# A minibinder against a putative archaeal adenylate kinase

Target, a putative adenylate kinase from Archaea, possibly one domain of the full protein: MFEGMIVICGTPGTGKTTLGRMLERENYEVIHLTDFVKSKKLYTCYDEEFGSYVIDEERMVENLLAKREKVEKPGKPLIVEGIGATLLPKKTVHLCIILTCDPAIIEKRLKGKGYPRMKIERNIEAENLSVILGDALEKFGEEQCVQIDTTDLTKEDLLEKVKKLIRRHLKT

Starting binder, 64 residues: MIEEVRKKFEEYKDEILEILKEEGVKPYSPEMKKVAKEVLKKYGISDEEFEEVYDYYKSIEKKV

Predicted starting complex, target first:
């Protein structure tokens, strides 16, 4: 049975980057997908209105899998956090964790990040429609996905929930 | 077409959320797409138009 990566996805402002950093402090191997894409220039163009780079999916997957081979150890799966993590091929993903959050909370957080107004609005609209959650379920299947609503969770509560999930799945 | 469907979604968002509440479905759950599609159809958004807008939002996942 293929042992794959662990993916943490969700709309910006749901807590995935903070969670990824906390997992790194706990000695998990984590790739922050936004930083990975930007530093290795794994994009096809820049969307001026959205203020964002468009991920080059093929190159991103190739580079990420090459990085996985170098860093993955028995019992220590690679964790990938970020919006584009749902672009990874199903067979490379063992567990997909989808963070969701009340859009009103996300909106407050995103206003503090300096995003273009349109980027904020479109991400909030997508969260209202459960787009990332729905896409992950379609792509990876319900048995591979776990949704965590972060609305009323502290970052410590979220970390403990995620560590439990990871440990449970590593025992298989 | 995307802009018109988006505006209707924002116009009827509170109604969609209220229907979810009445049905006992948590907001921001797997059922949200289905309920939003059904509500918007009552207000003139075809399944095709809805899927195009939904696909637009999925494309945001490709942008960092």
């Amino acid at each position: 049975m293929f042992e794959g990566m662990i993916v943490i996805c969700g709309t910006p402002g749901t807590g995935k980057t903070t969670l990824g950093r906390m997992l790194e402090r706990e000695n998990y191997e984590v790739i922050h997908l936004t930083d990975f894409v930007k530093s290795k220039k794994l994009y096809t163009c820049y969307d001026e209105e959205f203020g964002s780079y468009v991920i080059d999916e093929e190159r991103m997957v190739e580079n990420l899998l090459a990085k996985r081979e170098k860093v993955e150890k028995p019992g220590k799966p690679l964790i990938v956090e970020g919006i584009g993590a749902t672009l990874l091929p199903k067979k490379t993903v063992h567990l997909c964790i989808i963070l969701t959050c009340d859009p009103a909370i996300i909106e407050k957080r995103l206003k503090g990040k300096g995003y273009p107004r349109m980027k904020i609005e479109r991400n909030i609209e997508a969260e209202n429609l459960s787009v990332i959650l729905g896409d992950a379920l379609e792509k990876f299947g319900e048995e591979q996905c776990v949704q965590i609503d972060t609305t009323d969770l502290t970052k410590e509560d979220l970390l403990e929930k995620v560590k439990k999930l990871i440990r449970r799945h590593l025992k298989t | 077409m995307i802009e018109e469907v988006r505006k209707k979604f924002e116009e009827y968002k509170d109604e969609i959320l209220e229907i979810l509440k009445e049905e006992g479905v948590k907001p921001y759950s797997p059922e949200m797409k289905k309920v939003a599609k059904e509500v918007l159809k009552k207000y003139g958004i075809s399944d095709e138009e809805f899927e195009e807008v939904y696909d637009y939002y999925k494309s945001i996942e490709k942008k960092v």

The site centred on target residues 121–138, a largely helical stretch in which hydrophobic L129, V131 and I132 lay among charged R122, E125 and D135. The binder's first and third helices rested against it. The binder's loop around position 28 reached toward target P103 and Q147, while its C-terminal end ran along the target strand containing Y53 and I55.

All structures and changes in binding described here were computed, not measured in the laboratory. Each candidate added mutations to the template, the best binder so far, and was compared with it.

## A36Q/Y54I/K62M

In the starting binder, A36 grazed target L129 and Y54 lay against target V131. K62 formed a salt bridge with target E57, touched L87 and hydrogen-bonded through its backbone to I55.

The candidate scored below the template and was dropped. Q36 found no lasting partner, and I54 shifted to target L129. M62 kept the backbone bond but could not form the salt bridge, which may have been part of the cost.

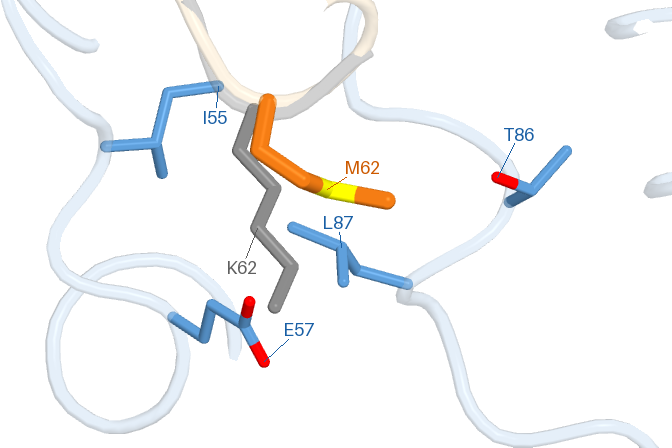
K62M with target I55, E57, T86 and L87, showing the old side chain in gray, the new one in orange and target residues in blue. Dashes in these pictures mark polar contacts in a single prediction; a bond that most other predictions lack is treated as absent in the text.

## Y28I/I60E/K62W

Binder Y28 rested on target P103 and N128, and I60 on target F50 and R122. K62 again supplied the charge opposite target E57.

The modelled interface deteriorated, so the template stayed. I28 touched target T100, P103 and E127, but E60 lost target R122 despite their opposite charges, and W62 gave up the salt bridge. Position 60 may suit a hydrocarbon side chain better than a carboxylate.

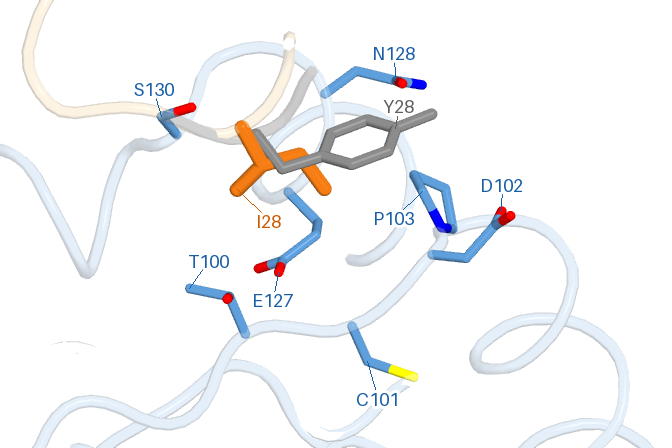
Y28I beside target T100, P103, E127 and N128.

## F9L/E10D/Y56R

Binder F9 covered target N128 and L129, E10 sat near the similarly charged target E125, and Y56 leaned on target R122.

These mutations were expected to reduce affinity and were not kept. L9 reached only target L129, D10 left the interface, and R56 hardly met target R122. Losing two aromatic surfaces probably outweighed any relief of repulsion at position 10.

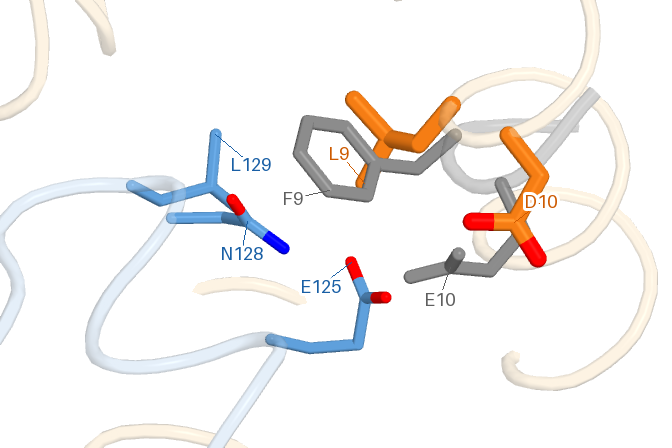
F9L/E10D with target E125, N128 and L129.

## F9H/K33L/Y57F

Binder F9 bordered target N128 and L129, and K33 brushed the same leucine. Y57 spanned target R122, E125, A126, L129 and V131, donating a hydrogen bond to E125.

The result was a poorer predicted binder, and it was set aside. H9 gained a hydrogen bond to target E125 and L33 settled against L129, but F57 lost both its bond to E125 and its contact with V131. The tyrosine hydroxyl may have helped seat the ring, although it was not tested alone.

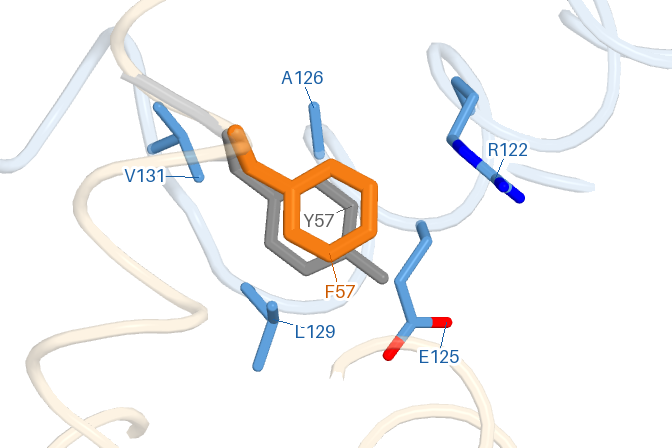
Y57F among target R122, E125, A126, L129 and V131.

## F50L/E61I

The binder's F50 touched target L129. E61 lay against target I83 and I132 and hydrogen-bonded to T86, close to the negative charge of D135.

By the model, this candidate was less likely to bind, and the template stood. I61 contacted target G84, L87, I132 and D135, while L50 no longer reached the target. Removing the acid was evidently not enough, perhaps because the lost ring or isoleucine's branched shape offset it.

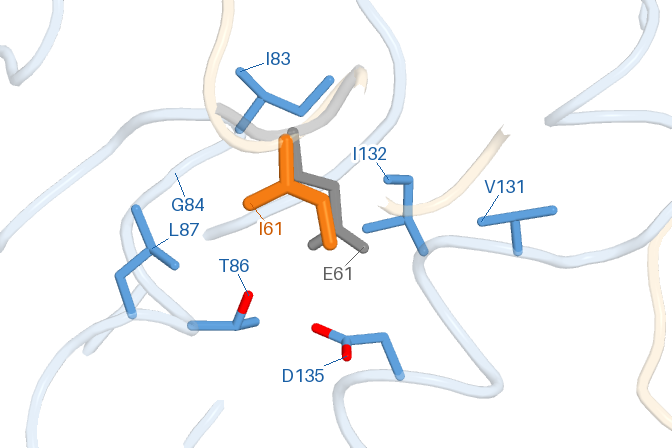
E61I near target I83, G84, T86, L87, I132 and D135.

## A36R/Y57W/E61F

Binder A36 lay at the fringe of target L129, Y57 stretched from target R122 to V131, and E61 sat between target I83, I132 and D135.

The modelled interface deteriorated sharply, and the candidate was discarded. R36 made no stable contact. W57 kept the bond to target E125 but lost R122 and A126, while F61 reached target T11, I83, A126, V131 and I132. The binder's S29 and P30 also lost contacts, suggesting that two bulky rings a helical turn apart had shifted its seating.

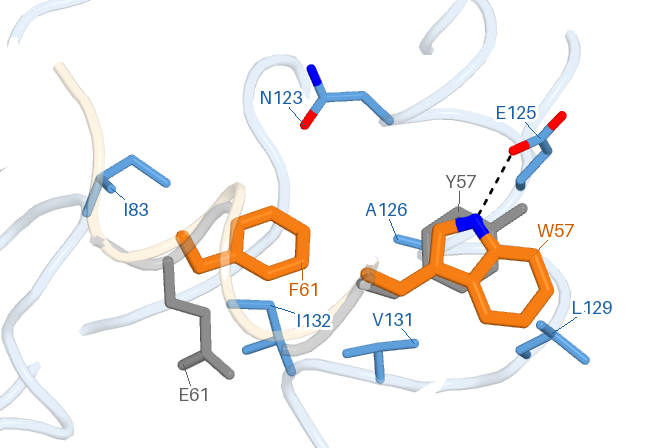
Y57W/E61F with target I83, E125, A126, L129, V131 and I132.

## Y54F/K62V/K63Y

Binder Y54 touched target V131, while K62 and K63 formed salt bridges with target E57 and D47, respectively.

This combination scored below the template and went no further. F54 added target G134, and Y63 hydrogen-bonded to target D47 and spread over F50, S52 and V54. V62 retained only the backbone bond. The added surface apparently did not repay the loss of both salt bridges.

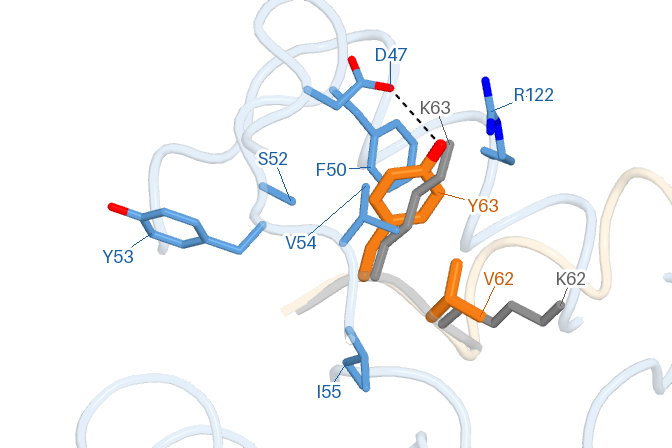
K62V/K63Y along target D47, F50, S52, V54 and I55.

## R6Q/Y54F/K62G

Binder R6 paired with target E125 while lying against target R122. Y54 met target V131, and K62 reached target E57 and L87.

Predicted affinity fell, leaving the template unchanged. Q6 exchanged the salt bridge for a hydrogen bond, and F54 still touched target V131. G62 kept the backbone bond to target I55, but without side-chain contacts and with greater flexibility it may have held the binder's end less firmly.

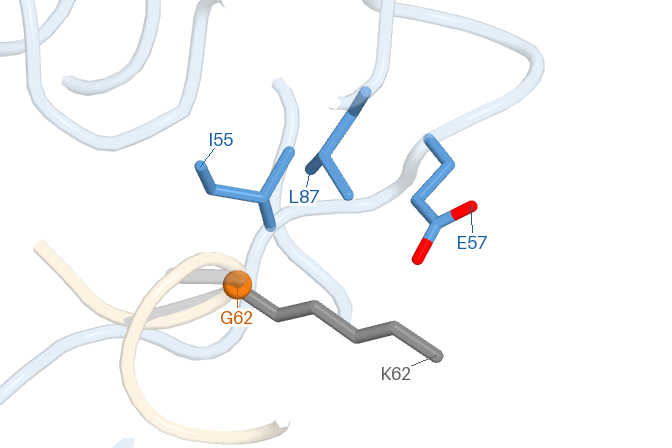
K62G beside target I55, E57 and L87.

## Y28R/K34Q/K63Q

Binder Y28 lay on target P103 and N128, with a backbone hydrogen bond to Q147. K34 had no regular partner, and K63 paired with target D47.

The modelled interface improved, and this candidate became the template. R28 kept the backbone bond, extended along target T100, C101 and D102, and gained a salt bridge to D149 and a hydrogen bond to T151. Q63 hydrogen-bonded to target D47, S52 and R122, while Q34 stayed off the interface. Either new polar network could have contributed, since both placed hydrogen-bond donors among oxygen-rich target groups.

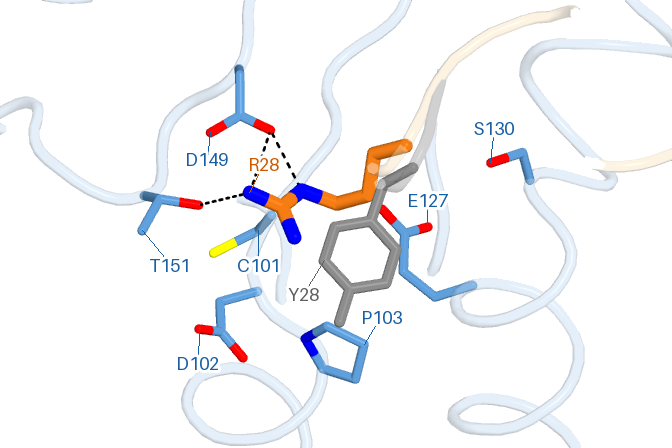
Y28R with target C101, D102, P103, D149 and T151.

## M32V/E61M

Binder M32 now touched target L129 and S130. E61 bonded to target T86 and K139 and contacted I132, but remained near the acidic D135.

The pair was expected to enhance affinity and was carried forward. V32 kept target L129, while M61 turned toward target N123, A126 and I132. Methionine plausibly removed the repulsion while fitting a space that branched isoleucine and rigid phenylalanine had suited less well, though V32 may share the credit.

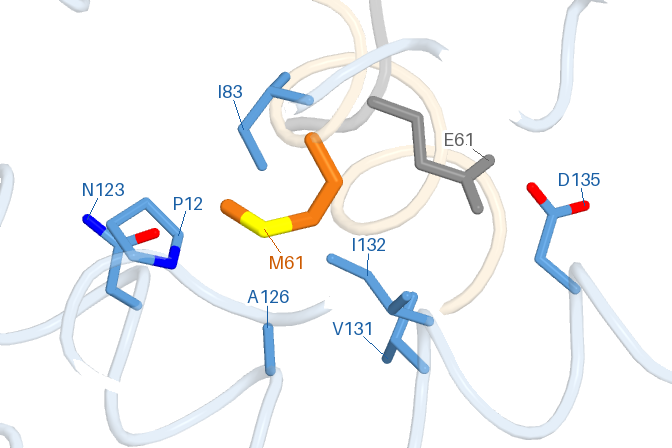
E61M among target I83, N123, A126, I132 and D135.

## R6K/F9L/Q63M

In the new template, R6 bridged target E121 and E125, F9 covered target N128 and L129, and Q63 hydrogen-bonded to target D47 and S52.

This was a poorer predicted binder and was not retained. K6 preserved both salt bridges, but L9 again lost target N128. M63 lay broadly along the target strand without either hydrogen bond, so the losses at positions 9 and 63 seemed the likelier causes.

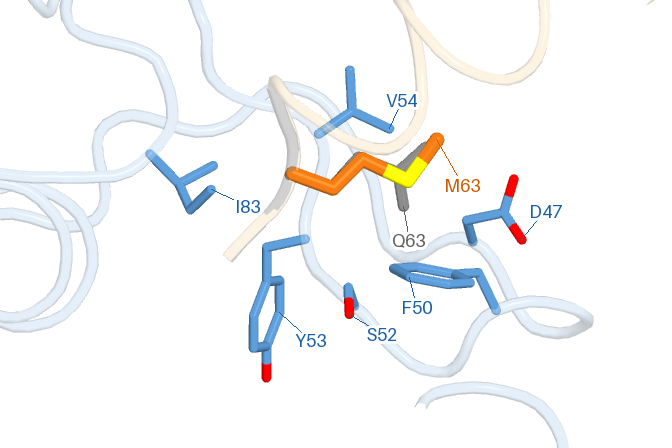
Q63M against target D47, F50, S52, Y53 and V54.

## P30Y/Y54M/Q63I

Binder P30 nestled against target L133 and L137, Y54 touched target V131, and Q63 bonded to target D47 and S52.

The candidate scored below the template, which was kept. Y30 traded target L133 for G134, and M54 added target L129. I63 touched target F50, S52 and V54 but offered no hydrogen bonds. That loss, or removing proline's restraint on the loop, could explain the decline.

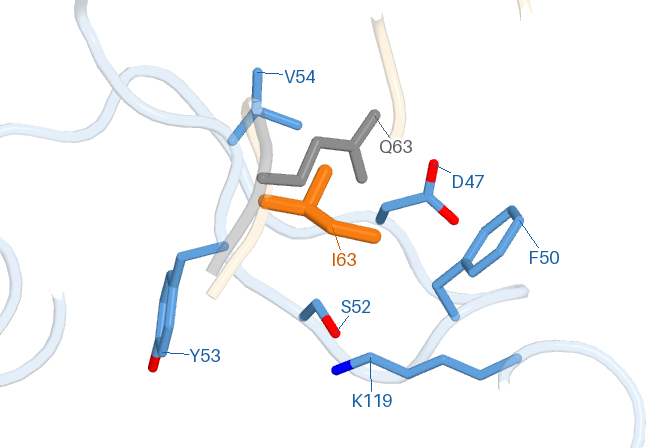
Q63I with target D47, F50, S52 and V54.

## R6L/R28Y/Y56L

Binder R6 paired with target E121 and E125, R28 with target D149, and Y56 hydrogen-bonded to target R122.

By the model, binding became much less likely, and the mutations were dropped. L6 scarcely reached target E125, and L56 touched R122 without bonding. Y28 hydrogen-bonded to target D149 but lost the salt bridge and the bonds to C101 and T151. Weakening polar anchors in several places at once probably accounted for the size of the fall.

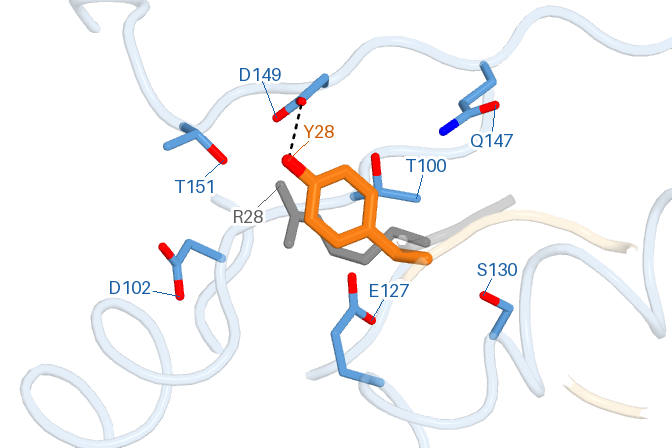
R28Y near target T100, D102, S130, Q147, D149 and T151.

## A36S/K58F

Binder A36 only skimmed target L129, whereas K58 lay across target V131 and formed salt bridges with D135 and E138.

The modelled interface deteriorated, and the template remained. S36 was as peripheral as alanine. F58 moved toward target I83 and I132, staying beside D135 but losing both salt bridges. This acidic patch likely preferred lysine, which offered a hydrocarbon stem and a charged tip.

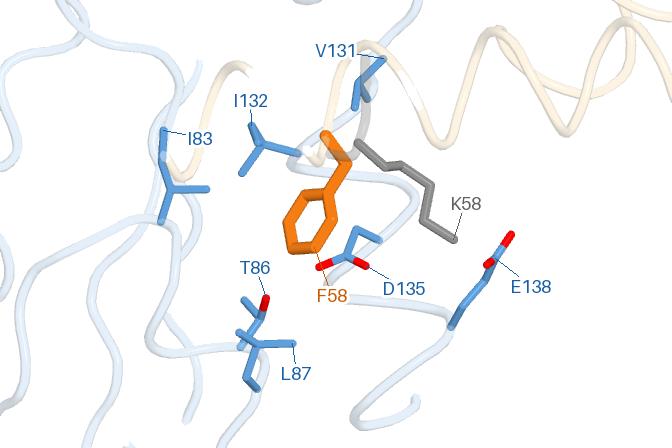
K58F with target I83, V131, I132, D135 and E138.

## K13F/R28Y/Q63K

Binder K13 glanced off target N128. R28 was linked to target C101, D149 and T151, and Q63 to target D47 and S52.

The candidate scored far below the template and was discarded. F13 rested on target N128, and K63 regained its salt bridge to D47 but made no bond to S52. Y28 held only target P103 and the backbone bond to Q147. Restoring both starting residues supported the inference that R28, Q63 or both mattered.

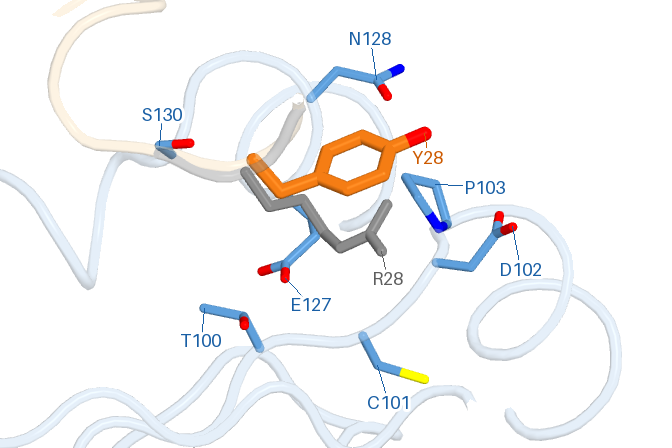
R28Y beside target T100, C101, D102, P103 and E127.

## M61E/Q63N

Binder M61 sat against target N123, A126 and I132, while Q63 joined target D47 and S52.

A large loss of affinity was predicted, so neither mutation was kept. E61 recovered its bonds to target T86 and K139, along with its proximity to D135. N63, one methylene shorter than glutamine, bonded to target S52 but missed D47. Renewed repulsion and insufficient reach may both have contributed.

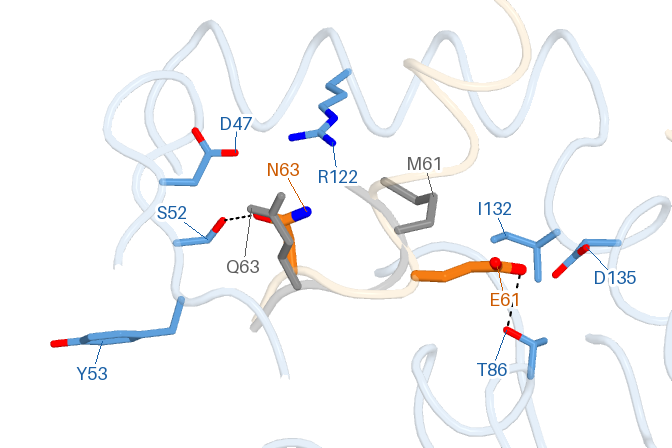
M61E/Q63N with target D47, S52, T86, I132 and D135.

## M1G/K13L/I60L

Binder M1 had no persistent target contact, K13 lay at the edge of target N128, and I60 touched target F50 and R122.

This candidate was a better predicted binder and became the template. G1 stayed clear, L13 settled on target N128, and L60 kept isoleucine's partners. Binder F9 also gained target E125, and R28 gained target P103. A closer fit was plausible, but these modest changes did not identify the responsible mutation.

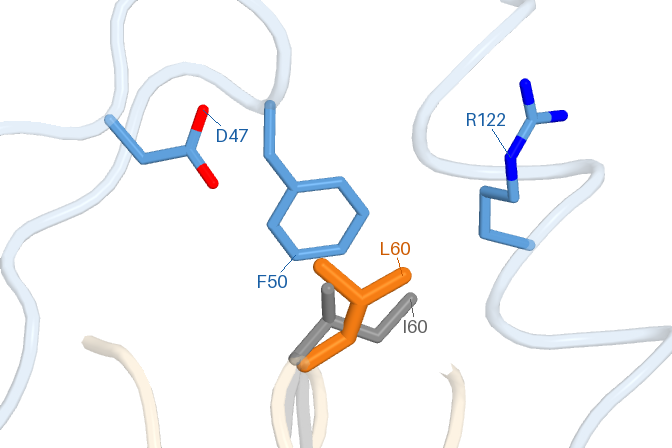
I60L near target D47, F50 and R122.

## V5T/E49Q/K62R

Binder V5 and E49 lay outside the interface. K62 touched target L87, bonded through its backbone to I55, and now paired with D135.

Predicted affinity was essentially unchanged, and the template was retained. T5 and Q49 remained uninvolved, while R62 reproduced lysine's contacts. Either long, positive side chain appeared to serve here.

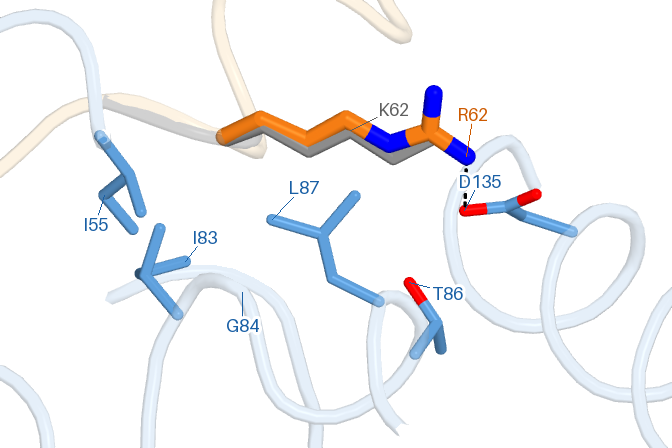
K62R with target I55, L87 and D135.

## R6Y/L13T

Binder R6 formed salt bridges with target E121 and E125, and L13 rested on target N128.

The candidate was less likely to bind, by the model, and was not adopted. Y6 touched target E125 and L129 and hydrogen-bonded to N128, but lost both salt bridges. T13 fell out of contact. The first helix probably suffered from losing both charge pairing and reach.

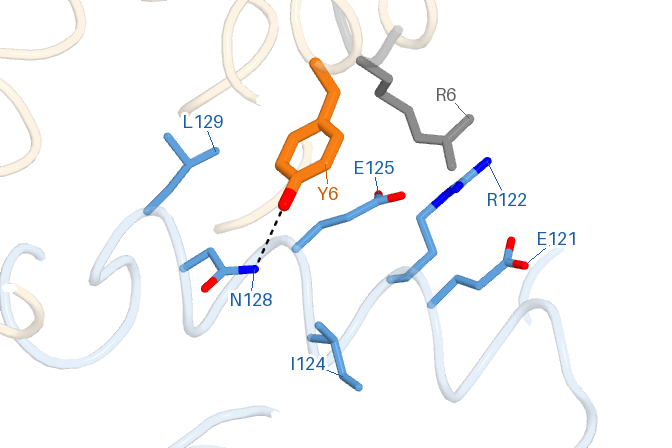
R6Y among target E121, R122, E125, N128 and L129.

## The final binder and what the target favors

The best design combined Y28R/K34Q/K63Q, M32V/E61M and M1G/K13L/I60L. It scored far above the starting binder, and its interface was predicted with confidence.

Final binder: GIEEVRKKFEEYLDEILEILKEEGVKPRSPEVKQVAKEVLKKYGISDEEFEEVYDYYKSLMKQV

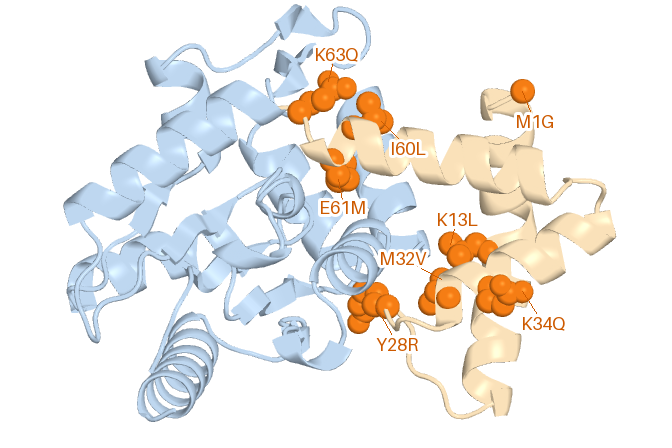
The final complex, with the target in pale blue, the binder in pale orange and side chains that differ from the start as orange spheres.

Because mutations came in groups, the preferences at single positions remain inferences. The predictions favored a hydrophobic centre, with binder F9, V32, F50 and Y57 around target L129, and Y57 also bonding to target E125. They favored flexible methionine at binder position 61, against target A126 and I132, and leucine at positions 13 and 60.

Around that centre, the predictions favored long, positive binder side chains facing target acids: R6 toward E121 and E125, R28 toward D149, K58 toward D135 and E138, and lysine or arginine at 62 toward D135. Glutamine at binder position 63 had the length and polarity to join target D47 and S52, next to the backbone bonds that tied binder residues 62 and 64 to the target strand.

The predictions argued against acids at binder positions 60 and 61, enlarging 57 and 61 together with aromatic rings, and shrinking F9. They also disfavored trading salt bridges or side-chain hydrogen bonds at binder positions 6, 28, 58, 62 and 63 for hydrophobic surface.